# Reshaping a Minibinder Against Isoleucyl-tRNA Synthetase

The target is isoleucyl-tRNA synthetase, possibly only one domain of it.

Target sequence: MYVDIFKSKFSEADFDLENTETAIEKFQDDINEYIGELENDDYEIIKTEFKLFDDGRVIAIVVSD

Starting binder design: RRKTKRKIVLSKTMESKNGDKLIVFIEKIETEDKIAYSIVILELKDGEYIMYQVDVEEPNDGEELDEEEELEKLEELAESALKEVGLLDQ

Folding the sequences together gives this model.
């Protein structure tokens, strides 16, 4: 069983509608790259879970087998 | 060899009915029998970070949408999720 944690911190600027900014895209791209590597190696992804903290940190927990 | 596929298929900023700024993610979870969407909504309101999550499921009939059709569907799912949690008016 493998557990990986992806972290980002979103500031108020990241919530700007005109901001197509790198933090959101990077968070998406990093998670998708990892998931793609696992699926290519025939790992089964059991769970993806997101947690938000009161200081703007976001984590994605990816559990595979 | 079961083939659950997962991917974040949408990540964007959006705006609530009150003008509050949102970040929305959608994870698509595709199995042989069904497609699930997990819509995660992050809201920054008065210096406070709030998270909502809406889960939607549909049968997987093997239909493929082109890129534009899928984006339209994902944006509709995001808007519907915002309505469900009270961030947009019905």
């Amino acid at each position: 069983m493998y557990v990986d944690i992806f972290k980002s911190k979103f500031s108020e600027a990241d919530f700007d509608l005109e901001n197509t900014e790198t933090a959101i895209e990077k968070f998406q791209d990093d998670i998708n790259e990892y998931i793609g590597e696992l699926e290519n190696d025939d790992y089964e992804i059991i769970k993806t879970e997101f947690k938000l903290f009161d200081d703007g940190r976001v984590i994605a927990i990816v559990v595979s087998d | 060899r079961r083939k659950t596929k997962r991917k974040i298929v949408l990540s964007k900023t959006m705006e609530s009915k009150n003008g509050d700024k949102l970040i929305v993610f959608i994870e698509k979870i595709e199995t042989e029998d069904k497609i699930a969407y997990s819509i995660v909504i992050l809201e920054l309101k008065d210096g406070e970070y709030i998270m909502y999550q809406v889960d939607v499921e549909e049968p997987n009939d093997g239909e493929e949408l082109d890129e534009e059709e899928e984006l339209e569907k994902l944006e509709e799912l995001a808007e519907s999720a915002l309505k469900e949690v009270g961030l947009l008016d019905q």

Nothing here was tested at the bench: the structures, and the effect given for every change, are the output of a structure prediction model.

## Binder strand 1, beside the target's helices

The first round paired two changes in the binder's first strand, K7E/T13P. Computed binding stayed about level, so the starting design remained the running best. K7 had only grazed the target's N32, and E7 did the same. T13 had rested against the target's F15 and L17; P13 kept L17, lost F15 and touched E21 instead. Reversing the charge at position 7 may have mattered little because that side chain had so little contact, though the pair cannot be split.

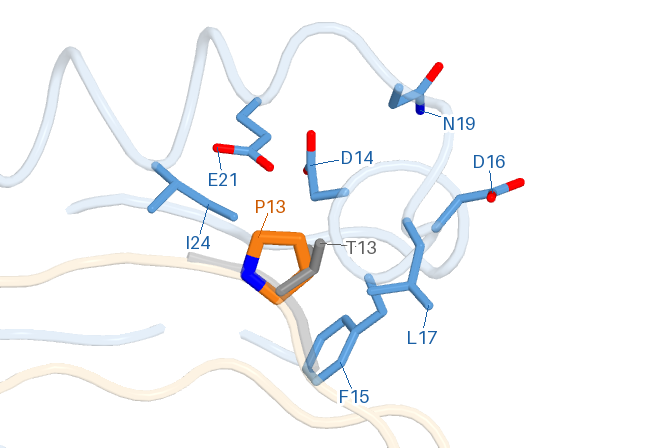
Close-up of T13P, with the old side chain in gray, the new one in orange and target residues including F15, L17 and E21 in blue. In every panel, a dashed line is a polar contact in that particular model; only those that persist from model to model count as bonds in the text.

The second round tried K7Y alone, and it came out behind in the prediction; the starting design was kept. The new tyrosine did reach the target, lying against N32, I35 and E39 and forming a hydrogen bond to E39. At the same time, the backbone hydrogen bond from the binder's neighboring R6 to that same E39 disappeared. The larger aromatic side chain probably gained its contacts at the expense of its neighbor's.

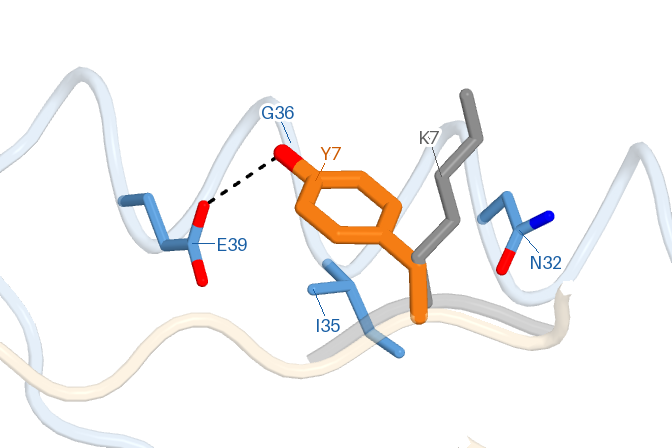
Close-up of K7Y near the target's N32, I35 and E39.

## Binder strands 1 and 4, around F15 and L52

The third round combined T13L in strand 1 with Y49Q in strand 4. The pair was computed to be favorable, and both changes were carried forward in a new running best. L13 stayed on the target's F15 but let go of L17. Y49 had used its side chain to hydrogen-bond to the backbone of the target's F10, while touching F15, L52, D55 and G56. Q49 gave up that bond, kept L52 and G56, and met D54. Several binder neighbors also shifted their contacts, including L42, which left F10 for V58. Leucine's greasier side chain plausibly suits F15 better than threonine's, but the gain belongs to the pair.

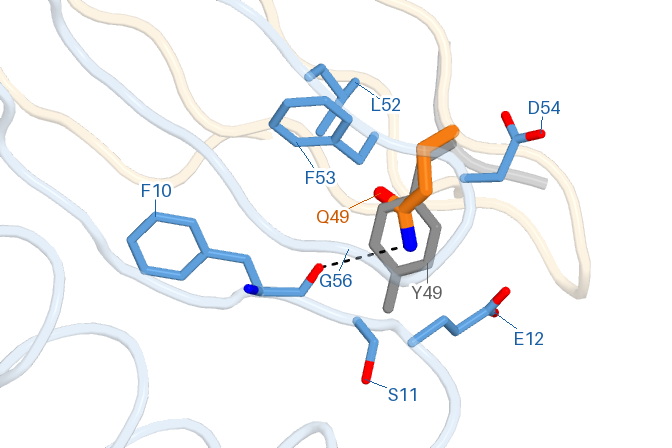
Close-up of Y49Q near the target's F10, L52, D54 and G56.

## The binder's outer end and strand 4

Next came T4Y/M51L, at the start of strand 1 and in strand 4. Computed binding went down by a large margin, and the running best stood. Y4 made only glancing contact with the target's E39 and I45, little more than T4 had made with E39. M51 had covered the target's F50, K51 and L52, whereas L51 held on to F50 alone. The binder's Q49 also lost D54. The shorter reach of leucine may have contributed, but these losses look modest beside so large a drop, and the two changes were not separated.

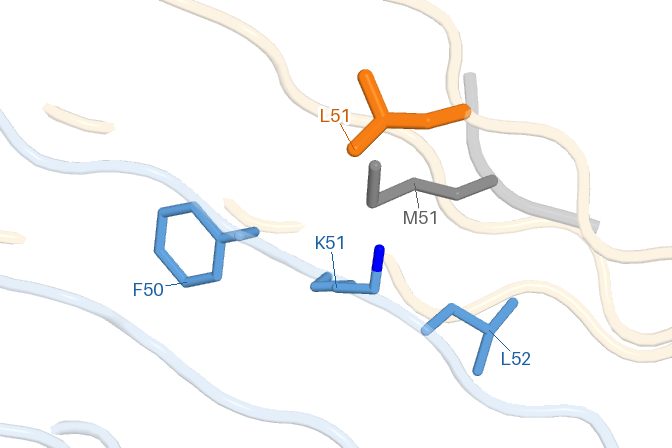
Close-up of M51L near the target's F50, K51 and L52.

The following round made one change, K3Y, in the loop ahead of strand 1. It was predicted to bind about as well as the running best, which was retained. K3 had formed a salt bridge with the target's D42, and Y3 found no lasting partner. Losing that pairing of opposite charges seems to have cost little at this spot.

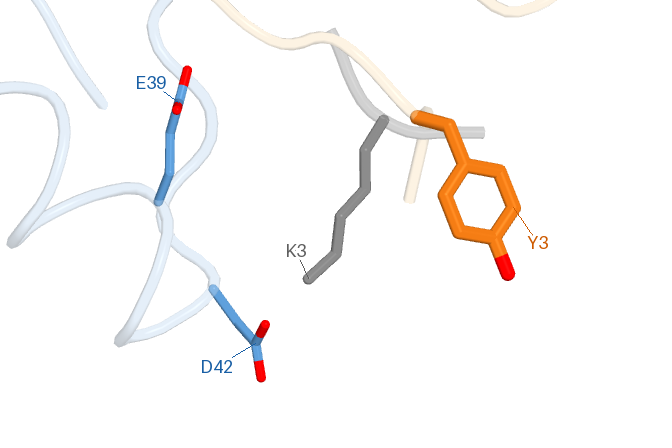
Close-up of K3Y near the target's E39 and D42.

## Binder strands 1 and 2, from Q28 to T48

I8N/L10I altered two strand 1 positions together. The pair came out behind in the prediction and was not carried forward. I8 had lain against the target's Q28 and I31, with backbone hydrogen bonds to Q28 and N32. N8 lost all of that, keeping only a light touch on N32, while position 10 merely brushed Q28 before and after. The whole pose moved: the binder's V9 picked up a backbone hydrogen bond to N32, but R6 lost its own to E39. Polar asparagine is probably a poor stand-in for isoleucine beside I31, although L10I was changed at the same time.

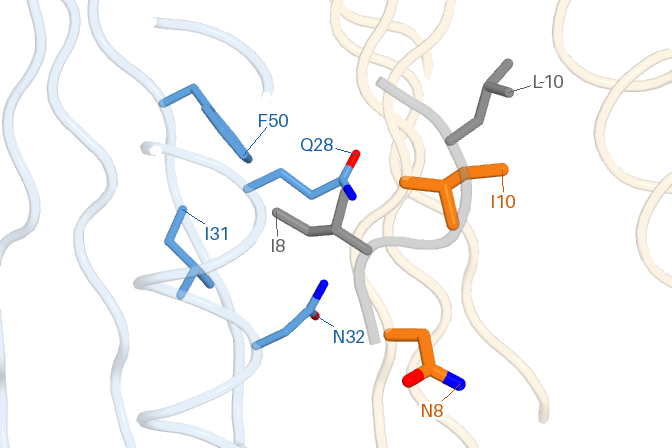
Close-up of I8N and L10I near the target's Q28, I31 and N32.

In the next round E27F, in strand 2, was tried by itself. It was computed to be strongly unfavorable, so E27 stayed. That glutamate had hydrogen-bonded to the target's T48 and rested against it. The model could not place F27 reliably, so its contacts cannot be read. What can be said is that phenylalanine's side chain has no group to replace the lost hydrogen bond, which may be part of the cost.

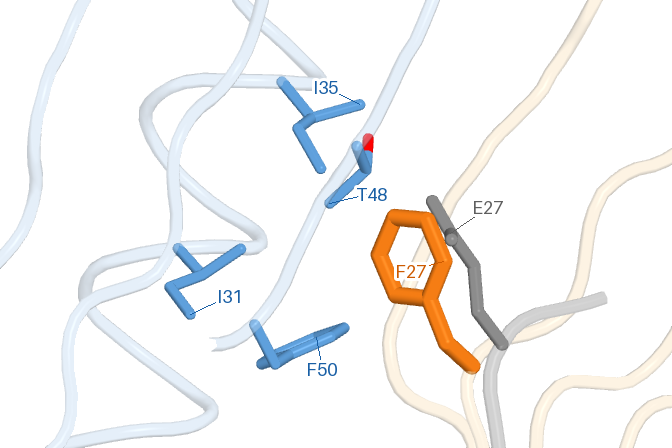
Close-up of E27F near the target's I31, I35, T48 and F50.

R6I followed, back in strand 1. Computed binding went down, and R6 was kept. In the running best, R6 made a backbone hydrogen bond to the target's E39, touched I45, and used its side chain to hydrogen-bond to the backbone of I46. I6 kept the E39 bond and spread over I35, I45 and T48, but the link to I46 was gone. The extra greasy contact did not pay off in the prediction, perhaps because this position favors a side chain with some polar character.

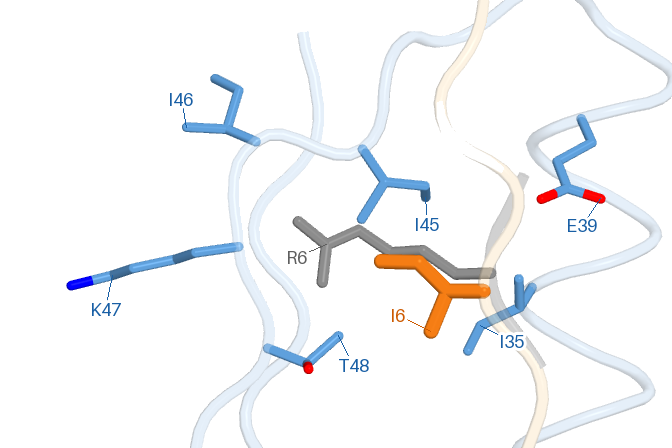
Close-up of R6I near the target's I35, E39, I45, I46 and T48.

The next round returned to position 8 with I8H, and it too was predicted to be worse than the running best, which stood. H8 still lay against the target's Q28 and I31, and even reached F50. Its backbone held the hydrogen bond to N32 but lost the one to Q28. Histidine is more polar than isoleucine, which may make it a weaker match for I31.

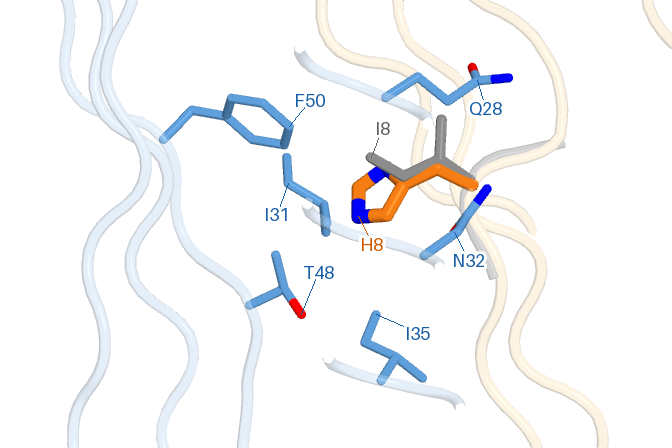
Close-up of I8H near the target's Q28, I31, N32 and F50.

L10V/I23M then paired a strand 1 change with one in strand 2. Together they were computed to be unfavorable, and neither was kept. V10 brushed the target's Q28 just as L10 had. M23 kept I23's contacts with F10 and I24 and added D14 and F15. Elsewhere, the binder's L44 lost F10 and Q49 lost D54, while S11 and L13 both gained I24. On balance contacts were added, so they do not explain the weaker result.

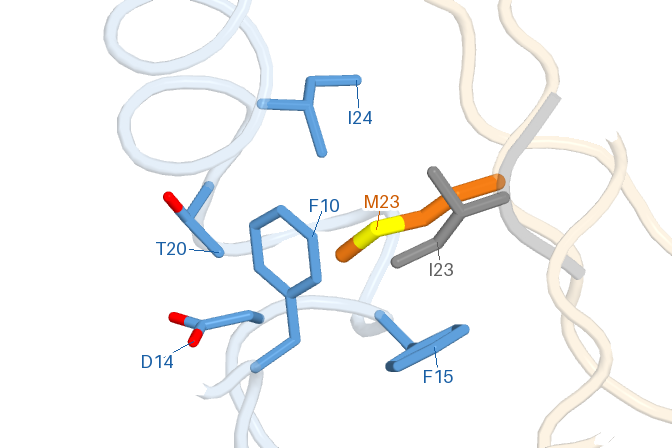
Close-up of I23M near the target's F10, D14, F15 and I24.

## Binder strands 2 and 3, over F27 and F50

F25H/V40P placed one change in each of these strands. Computed binding fell far below that of the running best, which was left as it was. H25 stayed against the target's F27 and added F50, while P40 remained on F50 as V40 had. The losses were nearby: I23 parted from I24, L42 from V58 and L44 from F10. Histidine's polarity may sit badly among these hydrophobic residues, but the blame cannot be divided between the two changes.

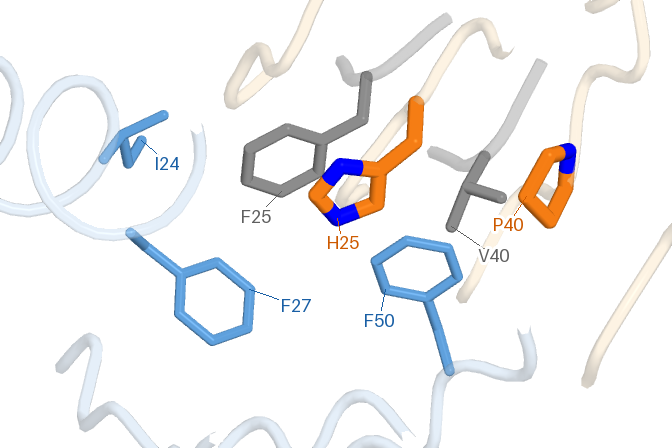
Close-up of F25H and V40P near the target's I24, F27 and F50.

The next round joined two changes already seen singly, R6I/E27F. The pair was predicted to be far worse, and the running best was again retained. Neither I6 nor F27 could be placed with confidence, so there are no new contacts to interpret. The result does agree with the single changes, each of which had come out behind. As before, phenylalanine could not restore the side-chain hydrogen bond from E27 to the target's T48.

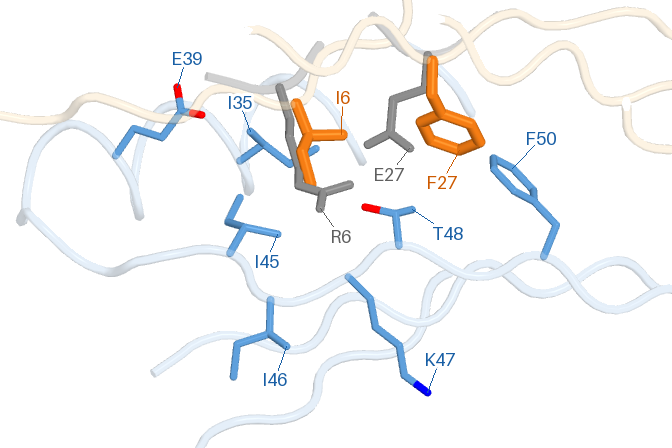
Close-up of R6I and E27F, with the variant laid onto the earlier design's pose, near the target's E39, I45, I46 and T48.

## The far end of binder strand 1

E15L was a single change near the end of strand 1. It came out ahead in the prediction and joined the running best. The binder's E15 had no lasting contact with the target; L15 settled against the target's F15 and D16. The pose shifted as well, bringing the binder's I8 onto F50, S11 onto I24 and L13 onto F10, while I23 lost F10 and I24, and V40 lost F50. A hydrophobic side chain beside aromatic F15 is a likely source of the benefit.

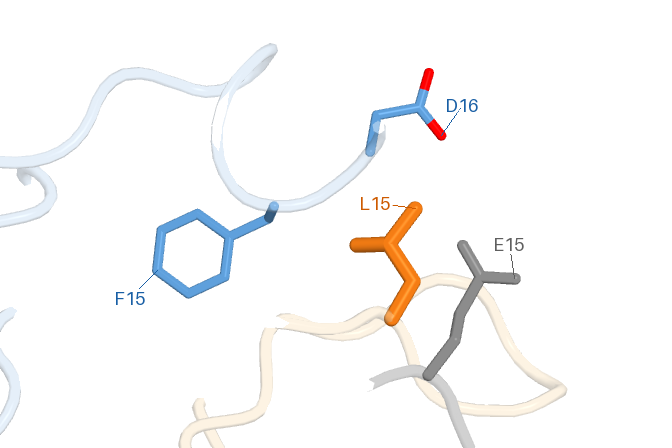
Close-up of E15L near the target's F15 and D16, with the old binder laid onto the new pose.

## Binder positions 6 and 44

R6H/L44A changed strands 1 and 3 together. Computed binding went up, and both changes entered the running best. H6 kept what R6 then had, a backbone hydrogen bond to the target's E39 and contact with I45. A44 likewise still touched L52, F53 and D54. The visible difference was at the binder's K21, whose side chain now hydrogen-bonded to the backbone of D54 and lay against D54 and G56. The smaller alanine may have made room for this, but the two changes were never tested apart.

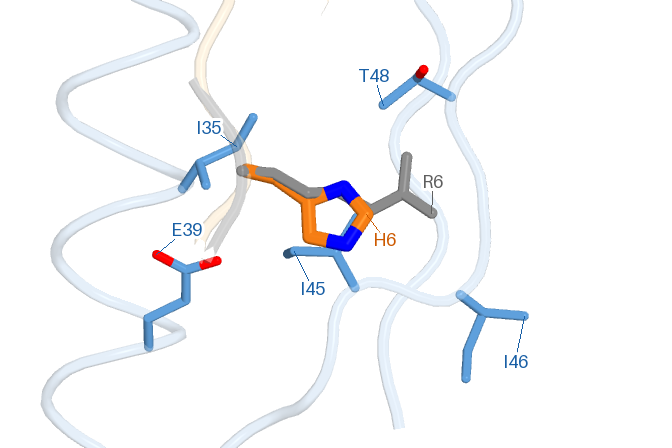
Close-up of R6H near the target's I35, E39, I45 and T48.

## Binder position 14 and the loop at 47

M14W/G47N joined a strand 1 change to one in a loop. The pair was computed to be unfavorable, so M14 and G47 stayed. M14 had only skimmed the target's F15, whereas W14 lay against L17. In the loop, G47's backbone hydrogen bond to D54 was lost, and N47 barely met that residue. The missing bond could account for some of the decline.

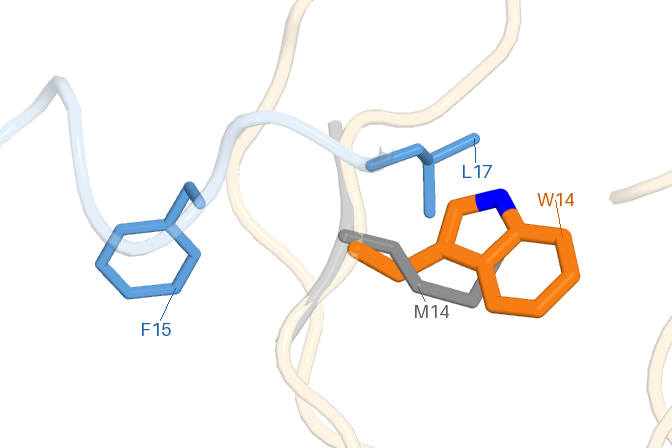
Close-up of M14W, from the pair with G47N, near the target's F15 and L17.

M14W was then tested without the loop change, and it still came out behind in the prediction. The running best was unchanged. W14 now skimmed the target's F15 just as M14 had, so the contacts give no reason for the drop. The bulky tryptophan is predicted to be unfavorable even by itself, which leaves the share due to G47N unknown.

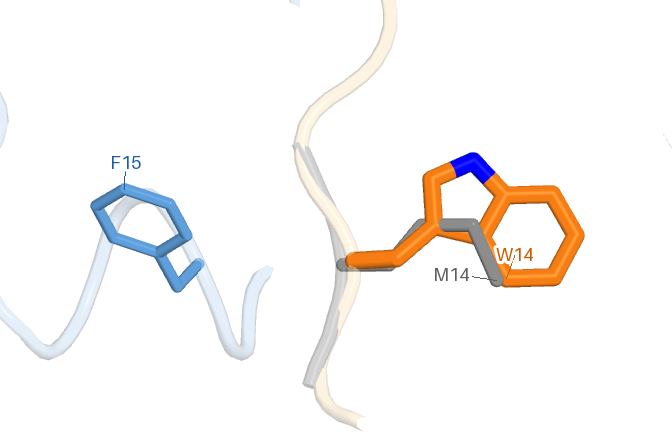
Close-up of M14W alone near the target's F15.

## The best design as a whole

The best design overall is the one carrying T13L, Y49Q, E15L, R6H and L44A. It is predicted to bind far better than the starting design, and the model is confident of its interface.

Best design: RRKTKHKIVLSKLMLSKNGDKLIVFIEKIETEDKIAYSIVILEAKDGEQIMYQVDVEEPNDGEELDEEEELEKLEELAESALKEVGLLDQ

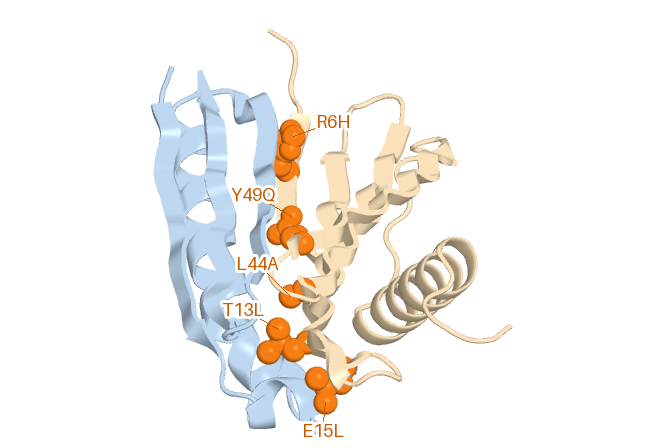
The whole final complex, with the target in pale blue, the binder in pale orange and the side chains that differ from the start as orange spheres.

## What this target wants from a binder

The predictions favor a hydrophobic face on binder strands 1 to 3. L13 and L15 meet the target's F15, and I8 covers I31 and F50. I23, F25 and L42 continue this surface over I24, F27, L52 and V58. Leucine at 15 was favorable by itself; leucine at 13 was favorable only in company with Y49Q. At position 8, histidine was unfavorable alone and asparagine was unfavorable alongside L10I, so a greasy side chain looks safest there.

Polar groups matter around that face. E27 should stay to hydrogen-bond with T48, since phenylalanine was strongly unfavorable both times it appeared. K21 suits the acidic patch, forming a salt bridge with E12 and a hydrogen bond to the backbone of D54. Position 6 appears to prefer a polar side chain: isoleucine was unfavorable, while histidine was part of a favorable pair. Glutamine at 49 and a small alanine at 44 also came from favorable pairs, so their separate worth is unsettled. G47 offers a backbone hydrogen bond to D54 that is probably worth keeping.

The predictions advise against tyrosine at 7 and tryptophan at 14. F25H with V40P, and T4Y with M51L, were strongly unfavorable as pairs, so those positions call for caution rather than firm rules. The charge at position 3 seems dispensable. Above all, added contact alone is a poor guide: K7Y, R6I and I8H each touched new target residues and were still predicted to bind less well.